Target: dual specificity protein phosphatase from Batrachia (possibly a single domain).

Target sequence: MEGRAVSSTALTREDQSPTDSEPTLGELEKLLQSRRSSLSHHVDEVWPNLFLGDLATANNRYTLWKMGITHVLNVAHGNRYCEGNSEFYGANITYHGVPAYDLPDFDMSKYFYSASNFIHQAISTSGAKLLVHCVVGISRSATLVLAYLMIHQQLSLTQAIQKVQENRWVSPNRGFLQQLLRLDGELRKSRDHLGHNSLQHDMEITQKIELTFKK

Starting binder sequence: DDDFDTSGIENWTDDDYKDFLKKFFKKMLKDFDFSFLDNLDNFDFSDSLKDQLRNVISQLGSGDQEYNALILIHILRNHGVDVPSPDDVYFALQ

Structure prediction before any mutation:
Amino acid sequence: MEGRAVSSTALTREDQSPTDSEPTLGELEKLLQSRRSSLSHHVDEVWPNLFLGDLATANNRYTLWKMGITHVLNVAHGNRYCEGNSEFYGANITYHGVPAYDLPDFDMSKYFYSASNFIHQAISTSGAKLLVHCVVGISRSATLVLAYLMIHQQLSLTQAIQKVQENRWVSPNRGFLQQLLRLDGELRKSRDHLGHNSLQHDMEITQKIELTFKK
Amino acid sequence: DDDFDTSGIENWTDDDYKDFLKKFFKKMLKDFDFSFLDNLDNFDFSDSLKDQLRNVISQLGSGDQEYNALILIHILRNHGVDVPSPDDVYFALQ
């Protein structure tokens, strides 16, 4: 079995599926620097009806009207000069604020689920379009968009980054990346448990169906 | 004036990156306080920092150059260079 032993010694990092191995922080940082199209605009559509942008976009009500924006998530709410609120946007735009600072030690993770639920509710509404923004539109807002893609669209962190990178350069700070990596591990563990049970259930259903039809 | 000659960027030294960044920021940020540029002089540019800078710099020529300056500031800060926050730079440009 000499040829088979050589095949076994060829089992390397590539033989582990991405879902079996968590990325390192260094691998995520490399990924963020590797996939560049053109440089970012002030605002980009990064998922159907989901826009990621800067404060200049958020403050330009004419631009928001032209884009058909119906919802705004401000991830720099209450920061100096970032005082957007429902009075500024009026009754026709649903506003939600997250008071985040772009600092590695700021705990963004306490907003992951509430922001993700707001994003999901917004873009699941017929005719709705959501702007998620902070000041520059590359770190705080990007972090919550990535969390949404992981929680509600069931992407891995790597897949979420790659998806956003198709349309916008983003760079969450290193602390936010660590928090997203922790979320990725939690969701991967939960999906592995759920997937194990679901796969077993699906096999039992398939076998029952096959027996029924063959009879 | 050179208007940001990026030829040979794959062979740039640390000093080449630093010289480019100083010229670029002075042009794009105009009346800003440029004392932070001195903090580039003694910083060792890792390969990772140079890779990120090269990727952005090689694509300058389209888009909003003031916004591109914010991106470069963010990259420097994220790698530990003592530079203003991108928020502070953004509002100084207003």

All structures and binding changes here are computed predictions, and none is confirmed by measurement.

## Candidate 1

F91->H replaces a phenylalanine in binder helix 5 that rests against target L55, Y81, C82 and V135. Upon this swap, the complex is predicted to form more readily, and the candidate becomes the running best.

H91 keeps only the Y81 contact, while binder N55 gains a hydrogen bond to target R35. A smaller, more polar ring may suit this spot, though the contacts do not clearly explain the gain.

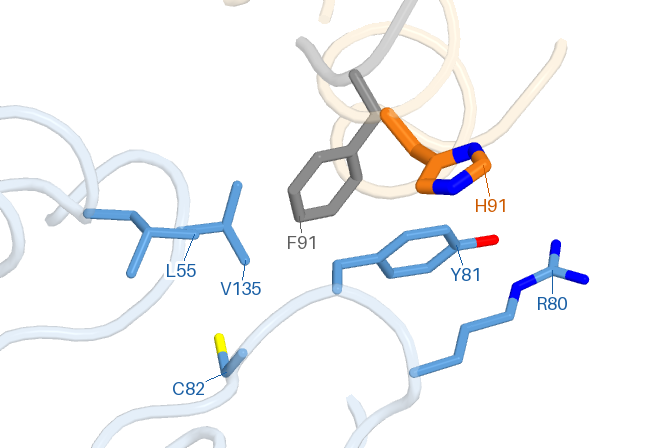
F91->H near target L55, Y81, C82 and V135, with the old side chain gray, the new one orange and target residues blue. These views use one predicted model apiece and draw its polar contacts as dashes; some don't hold up in repeat predictions, and the text doesn't count them.

## Candidate 2

S48->M/Y67->R/P86->I spans three binder helices. S48 hydrogen-bonds to target Q33, and P86 touches target V136. Y67 lies against target S40, H42, D54 and V136, hydrogen-bonding to R168 and the V136 backbone. Introducing these swaps roughly keeps the predicted affinity, and the running best stands.

R67 forms a salt bridge with target D54 but sits near the like charge of R168. M48 trades its hydrogen bond for packing, and I86 adds target V135. Gains and losses may cancel.

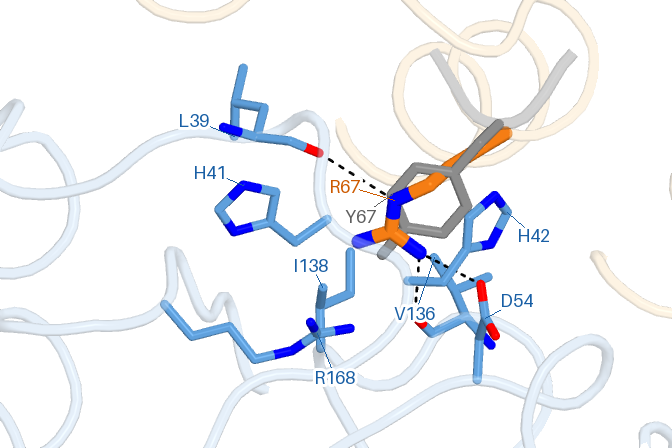
Y67->R among target L39, D54, V136 and R168.

## Candidate 3

R77->M replaces an arginine in binder helix 4 that hydrogen-bonds to the backbone of target D102. The variant shows greatly reduced predicted binding and is dropped.

M77 only grazes D102, and binder Q59 and I71 lose contacts too. Methionine cannot donate a side-chain hydrogen bond, so the swap probably removes an anchor for the helix.

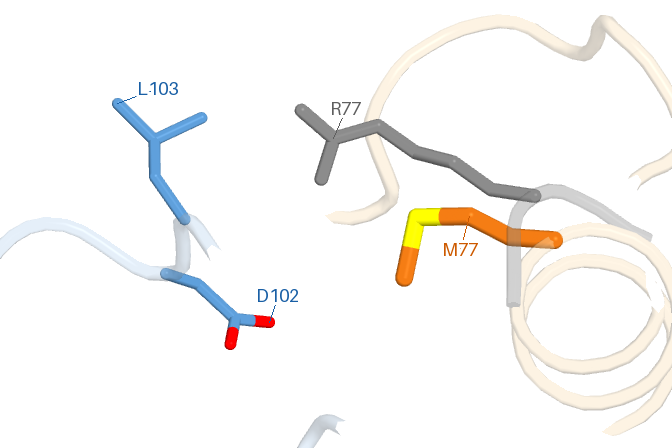
R77->M beside target D102 and L103.

## Candidate 4

Y67->Q/L70->I/H74->R alters one face of binder helix 4. Y67 bridges target H42, D54, V136 and R168, while L70 touches V136. H74 meets target I138 and hydrogen-bonds to S171. Upon these swaps, the modelled complex forms less readily, so none is kept.

The binder shifts. I70 retains V136 and R74 gains a salt bridge with target D102, but Q67 leaves the tyrosine's partners for target S38 and W169. The lost network may outweigh the new charge pair, though no swap is isolated.

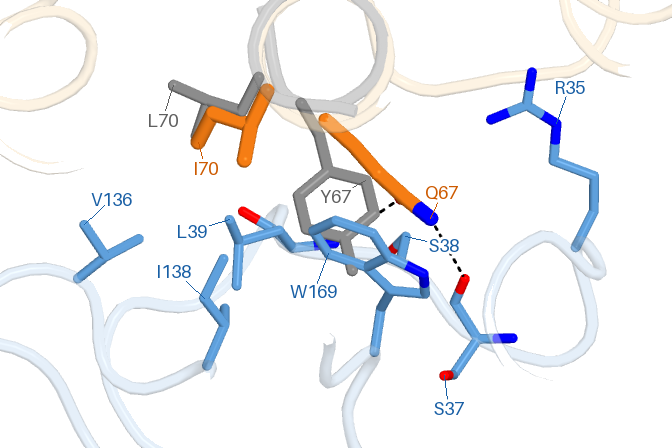
Y67->Q/L70->I near target S38, V136 and W169, with the old binder laid onto the new pose.

## Candidate 5

D64->H changes the binder loop before helix 4, where the aspartate hydrogen-bonds to target H42. Introducing it lowers the predicted affinity, and the running best stands.

H64 merely brushes target S40, and the binder moves. A short carboxylate is a good acceptor for a histidine donor, and the bulkier ring probably cannot match its geometry.

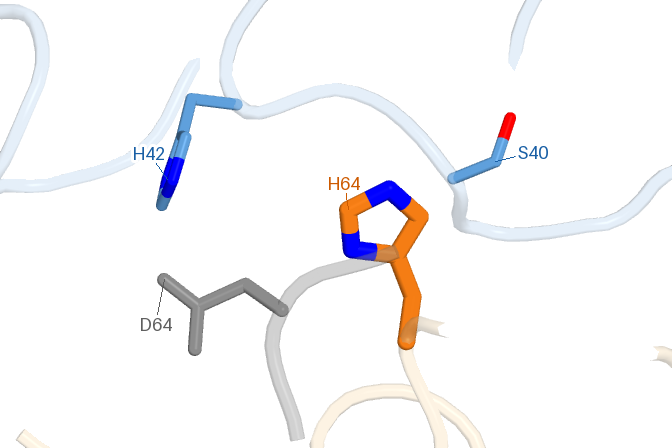
D64->H beside target S40 and H42.

## Candidate 6

I71->V trims a side chain in binder helix 4 that contacts target I138 and W169. The variant shows essentially unchanged predicted binding and is not carried forward.

V71 keeps W169 but loses I138, suggesting that a smaller branched hydrophobe is enough. The hydrogen bond from binder N55 to target R35 also disappears at no evident cost.

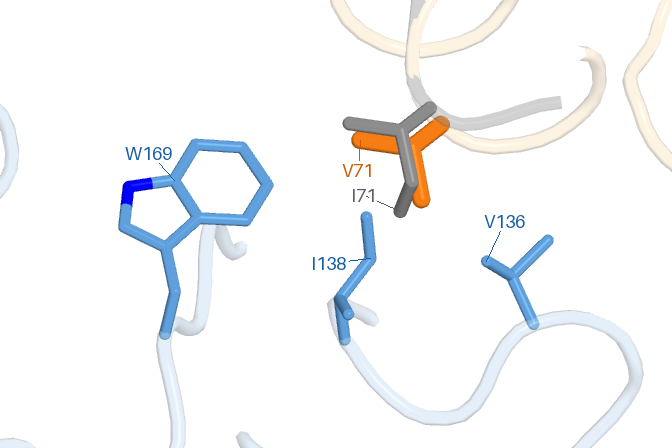
I71->V near target I138 and W169.

## Candidate 7

Q52->K/Q59->R/R77->L touches binder helices 3 and 4. Q52 rests against target Q33, Q59 contacts target S38 and hydrogen-bonds to the L39 backbone, and R77 holds the target D102 backbone. Upon these swaps, the complex is expected to form far less readily, and all are discarded.

K52 hardly reaches the target, and neither R59 nor L77 finds a stable partner. Losing R77 may be explanation enough, given candidate 3, but added positive charge near the target's arginine-bearing loop could also hurt.

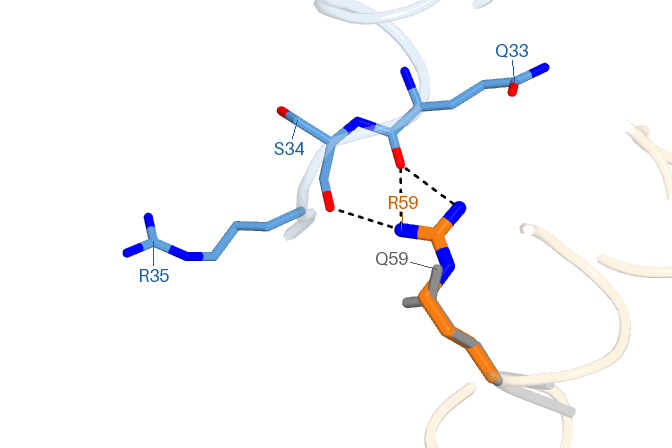
Q59->R with target Q33, S34 and R35, the old binder laid onto the new pose.

## Candidate 8

Q59->M/L70->W/I71->L replaces the binder's link to the target L39 backbone and two helix 4 residues that cover target V136, I138 and W169. Introducing these swaps sharply lowers the predicted affinity, and the running best stands.

The variant cannot be placed reliably on the target, so there are no new contacts to read. Crowding by tryptophan or the loss of the glutamine's hydrogen bond are possible causes.

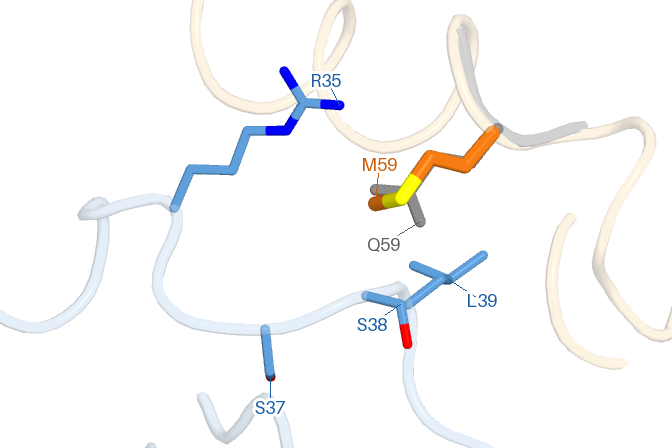
Q59->M near target S37, S38 and L39, with the variant laid onto the earlier pose.

## Candidate 9

I71->Q/N78->Y/D87->W affects binder helices 4 and 5. I71 contacts target I138 and W169, and N78 skims target S171, N173 and R174. D87 touches target V135 and forms a salt bridge with R140. The variant shows much weaker predicted binding and is dropped.

In a shifted pose, Q71 hydrogen-bonds to target S40, Y78 hydrogen-bonds to E29, and W87 meets N79 and V135. These contacts apparently cannot replace the lost hydrophobic packing and salt bridge.

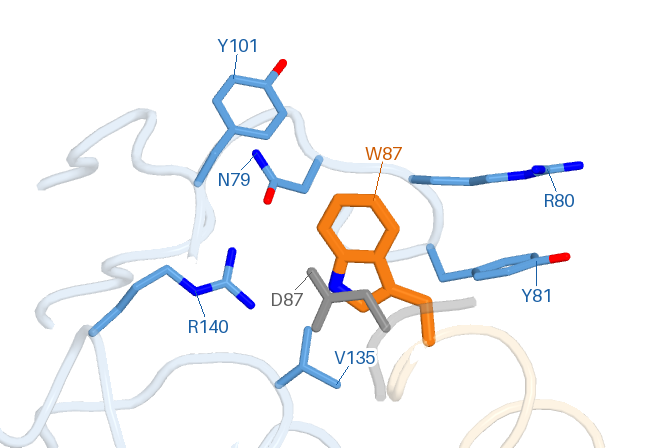
D87->W near target N79, V135 and R140.

## Candidate 10

Q52->K/L70->Y/I75->V changes binder residues that touch target Q33, V136 and W169, respectively. Upon these swaps, the complex is predicted to form far less readily, so none is kept.

K52 adds target W169 and Y70 retains V136, while the shorter V75 scarcely reaches W169. Looser packing at 75 or extra bulk at 70 could be responsible, but the contacts do not account for so large a drop.

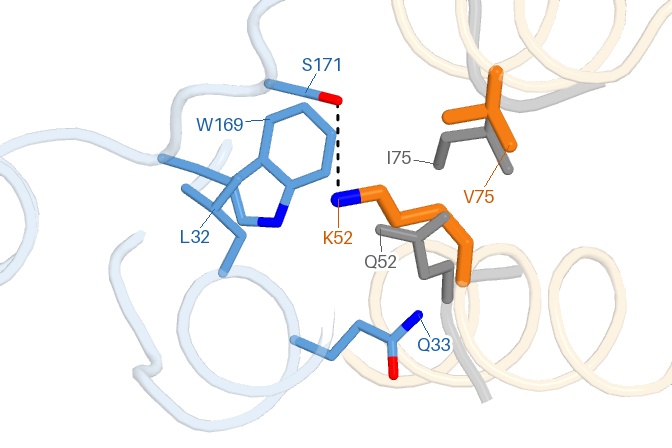
Q52->K/I75->V around target Q33 and W169.

## Candidate 11

L70->R/D88->R/H91->K adds positive charge to binder helices 4 and 5. L70 contacts target V136, D88 grazes target R80, and H91 rests against target Y81. Introducing these swaps greatly lowers the computed affinity, and the running best stands.

R70 gains a salt bridge with target D54, R88 brushes Y81 and K91 retains it. However, binder Q59 and Y67 lose their hydrogen bonds to the target backbone. That disruption, or repulsion from nearby target arginines, may outweigh the bridge.

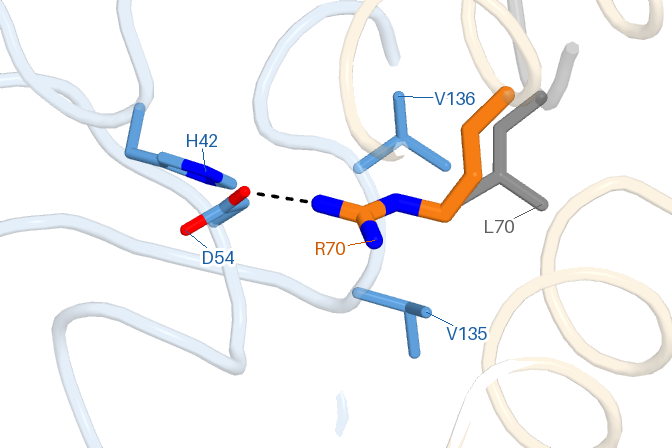
L70->R near target D54 and V136.

## Candidate 12

Q52->N shortens the residue in binder helix 3 that lies against target Q33. The variant shows about the same predicted binding and is not adopted.

N52 still reaches Q33, so either neutral amide seems adequate.

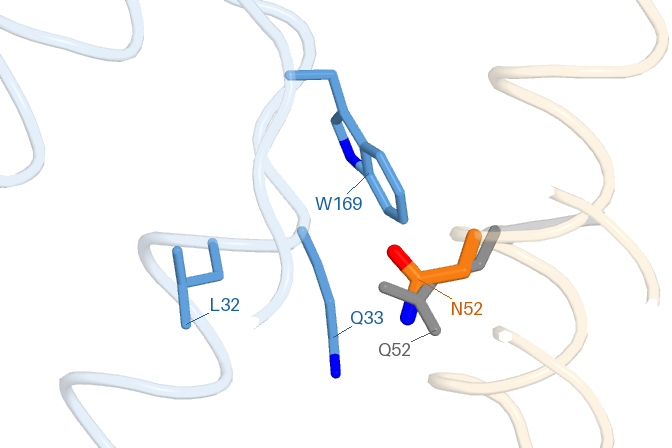
Q52->N beside target Q33.

## Candidate 13

N68->Y enlarges a residue in binder helix 4 that only skims target L39. Upon this swap, the modelled complex forms about as readily, and the running best stands.

Y68 lies along target L39 and S40 and hydrogen-bonds to their backbone. There appears to be room for a ring, but the extra contacts bring no evident benefit.

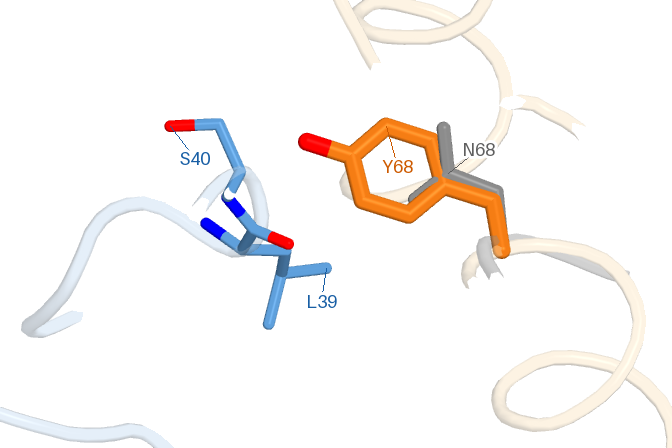
N68->Y beside target L39 and S40.

## Candidate 14

N55->D/Y67->R/N68->L alters binder helices 3 and 4. N55 hydrogen-bonds to target R35, Y67 bridges target H42, D54, V136 and R168, and N68 grazes target L39. Introducing these swaps raises the predicted affinity, and all three enter the running best.

R67 forms a salt bridge with target D54 and hydrogen-bonds to the backbone of L39, H41 and V136, though R168 remains close. L68 and binder I71 now meet target L39, while D55 makes only glancing contact. A closer grip on the L39 loop is a plausible reason. No single swap can be credited, and Y67->R brought no net gain with its partners in candidate 2.

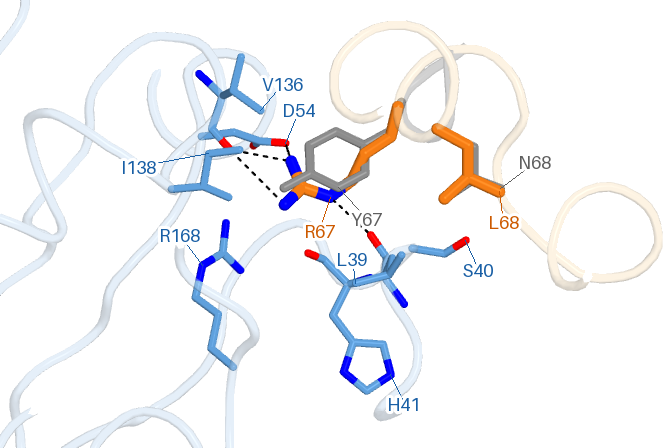
Y67->R/N68->L near target L39, H41, D54, V136 and R168.

## Candidate 15

D87->F replaces the aspartate in binder helix 5 that touches target V135 and pairs with R140. The variant shows reduced predicted binding and is dropped.

F87 nestles among target L55, A76, N79 to C82 and V135, but the salt bridge is gone. As with W87 in candidate 9, aromatic packing seems a poor substitute for that charge pair.

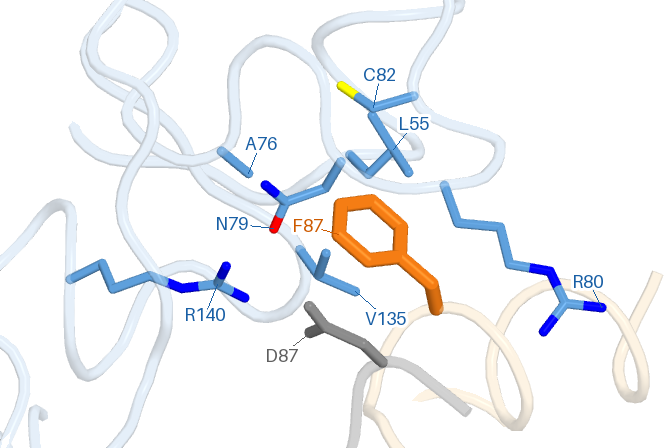
D87->F among target L55, N79, C82, V135 and R140.

## What this target wants

The best design overall is candidate 14, carrying N55->D/Y67->R/N68->L/F91->H. It is predicted to bind far better than the start, with a confidently modelled interface.

Final binder sequence: DDDFDTSGIENWTDDDYKDFLKKFFKKMLKDFDFSFLDNLDNFDFSDSLKDQLRDVISQLGSGDQERLALILIHILRNHGVDVPSPDDVYHALQ

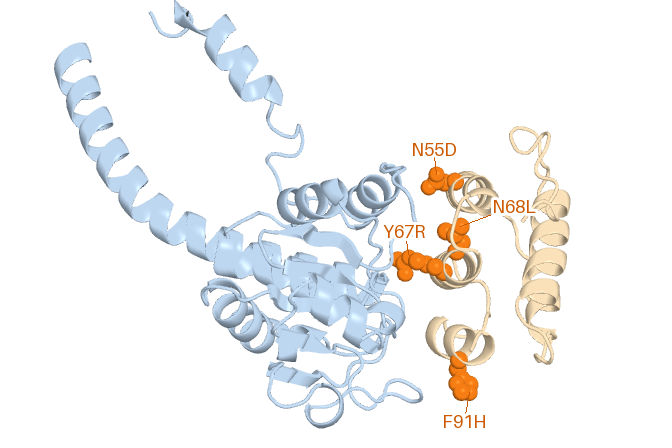
The final complex, with the target pale blue, the binder pale orange and side chains that differ from the start as orange spheres.

The predictions favor keeping three polar anchors on the binder: R77 to the target D102 backbone, D87 to target R140 and D64 to target H42. Each is supported by a single swap that weakens predicted binding, most severely at 77.

Binder helix 4 carries much of the interface. The predictions favor aliphatic side chains at 68, 70, 71 and 75 against target L39, V136 and W169, with valine tolerated at 71 and tyrosine at 68. Position 67 suits arginine or tyrosine, both long enough to reach target D54 and the V136 backbone. Binder H74 and Q59 hydrogen-bond to target S171 and the L39 backbone, respectively, though neither is tested alone. Histidine is favored over phenylalanine at binder position 91, and either neutral amide serves at 52.

The predictions disfavor trading the polar anchors for hydrophobic bulk, even when it adds contacts. They also disfavor large residues at binder position 70 and several added positive charges at once, though that evidence comes only from combined swaps.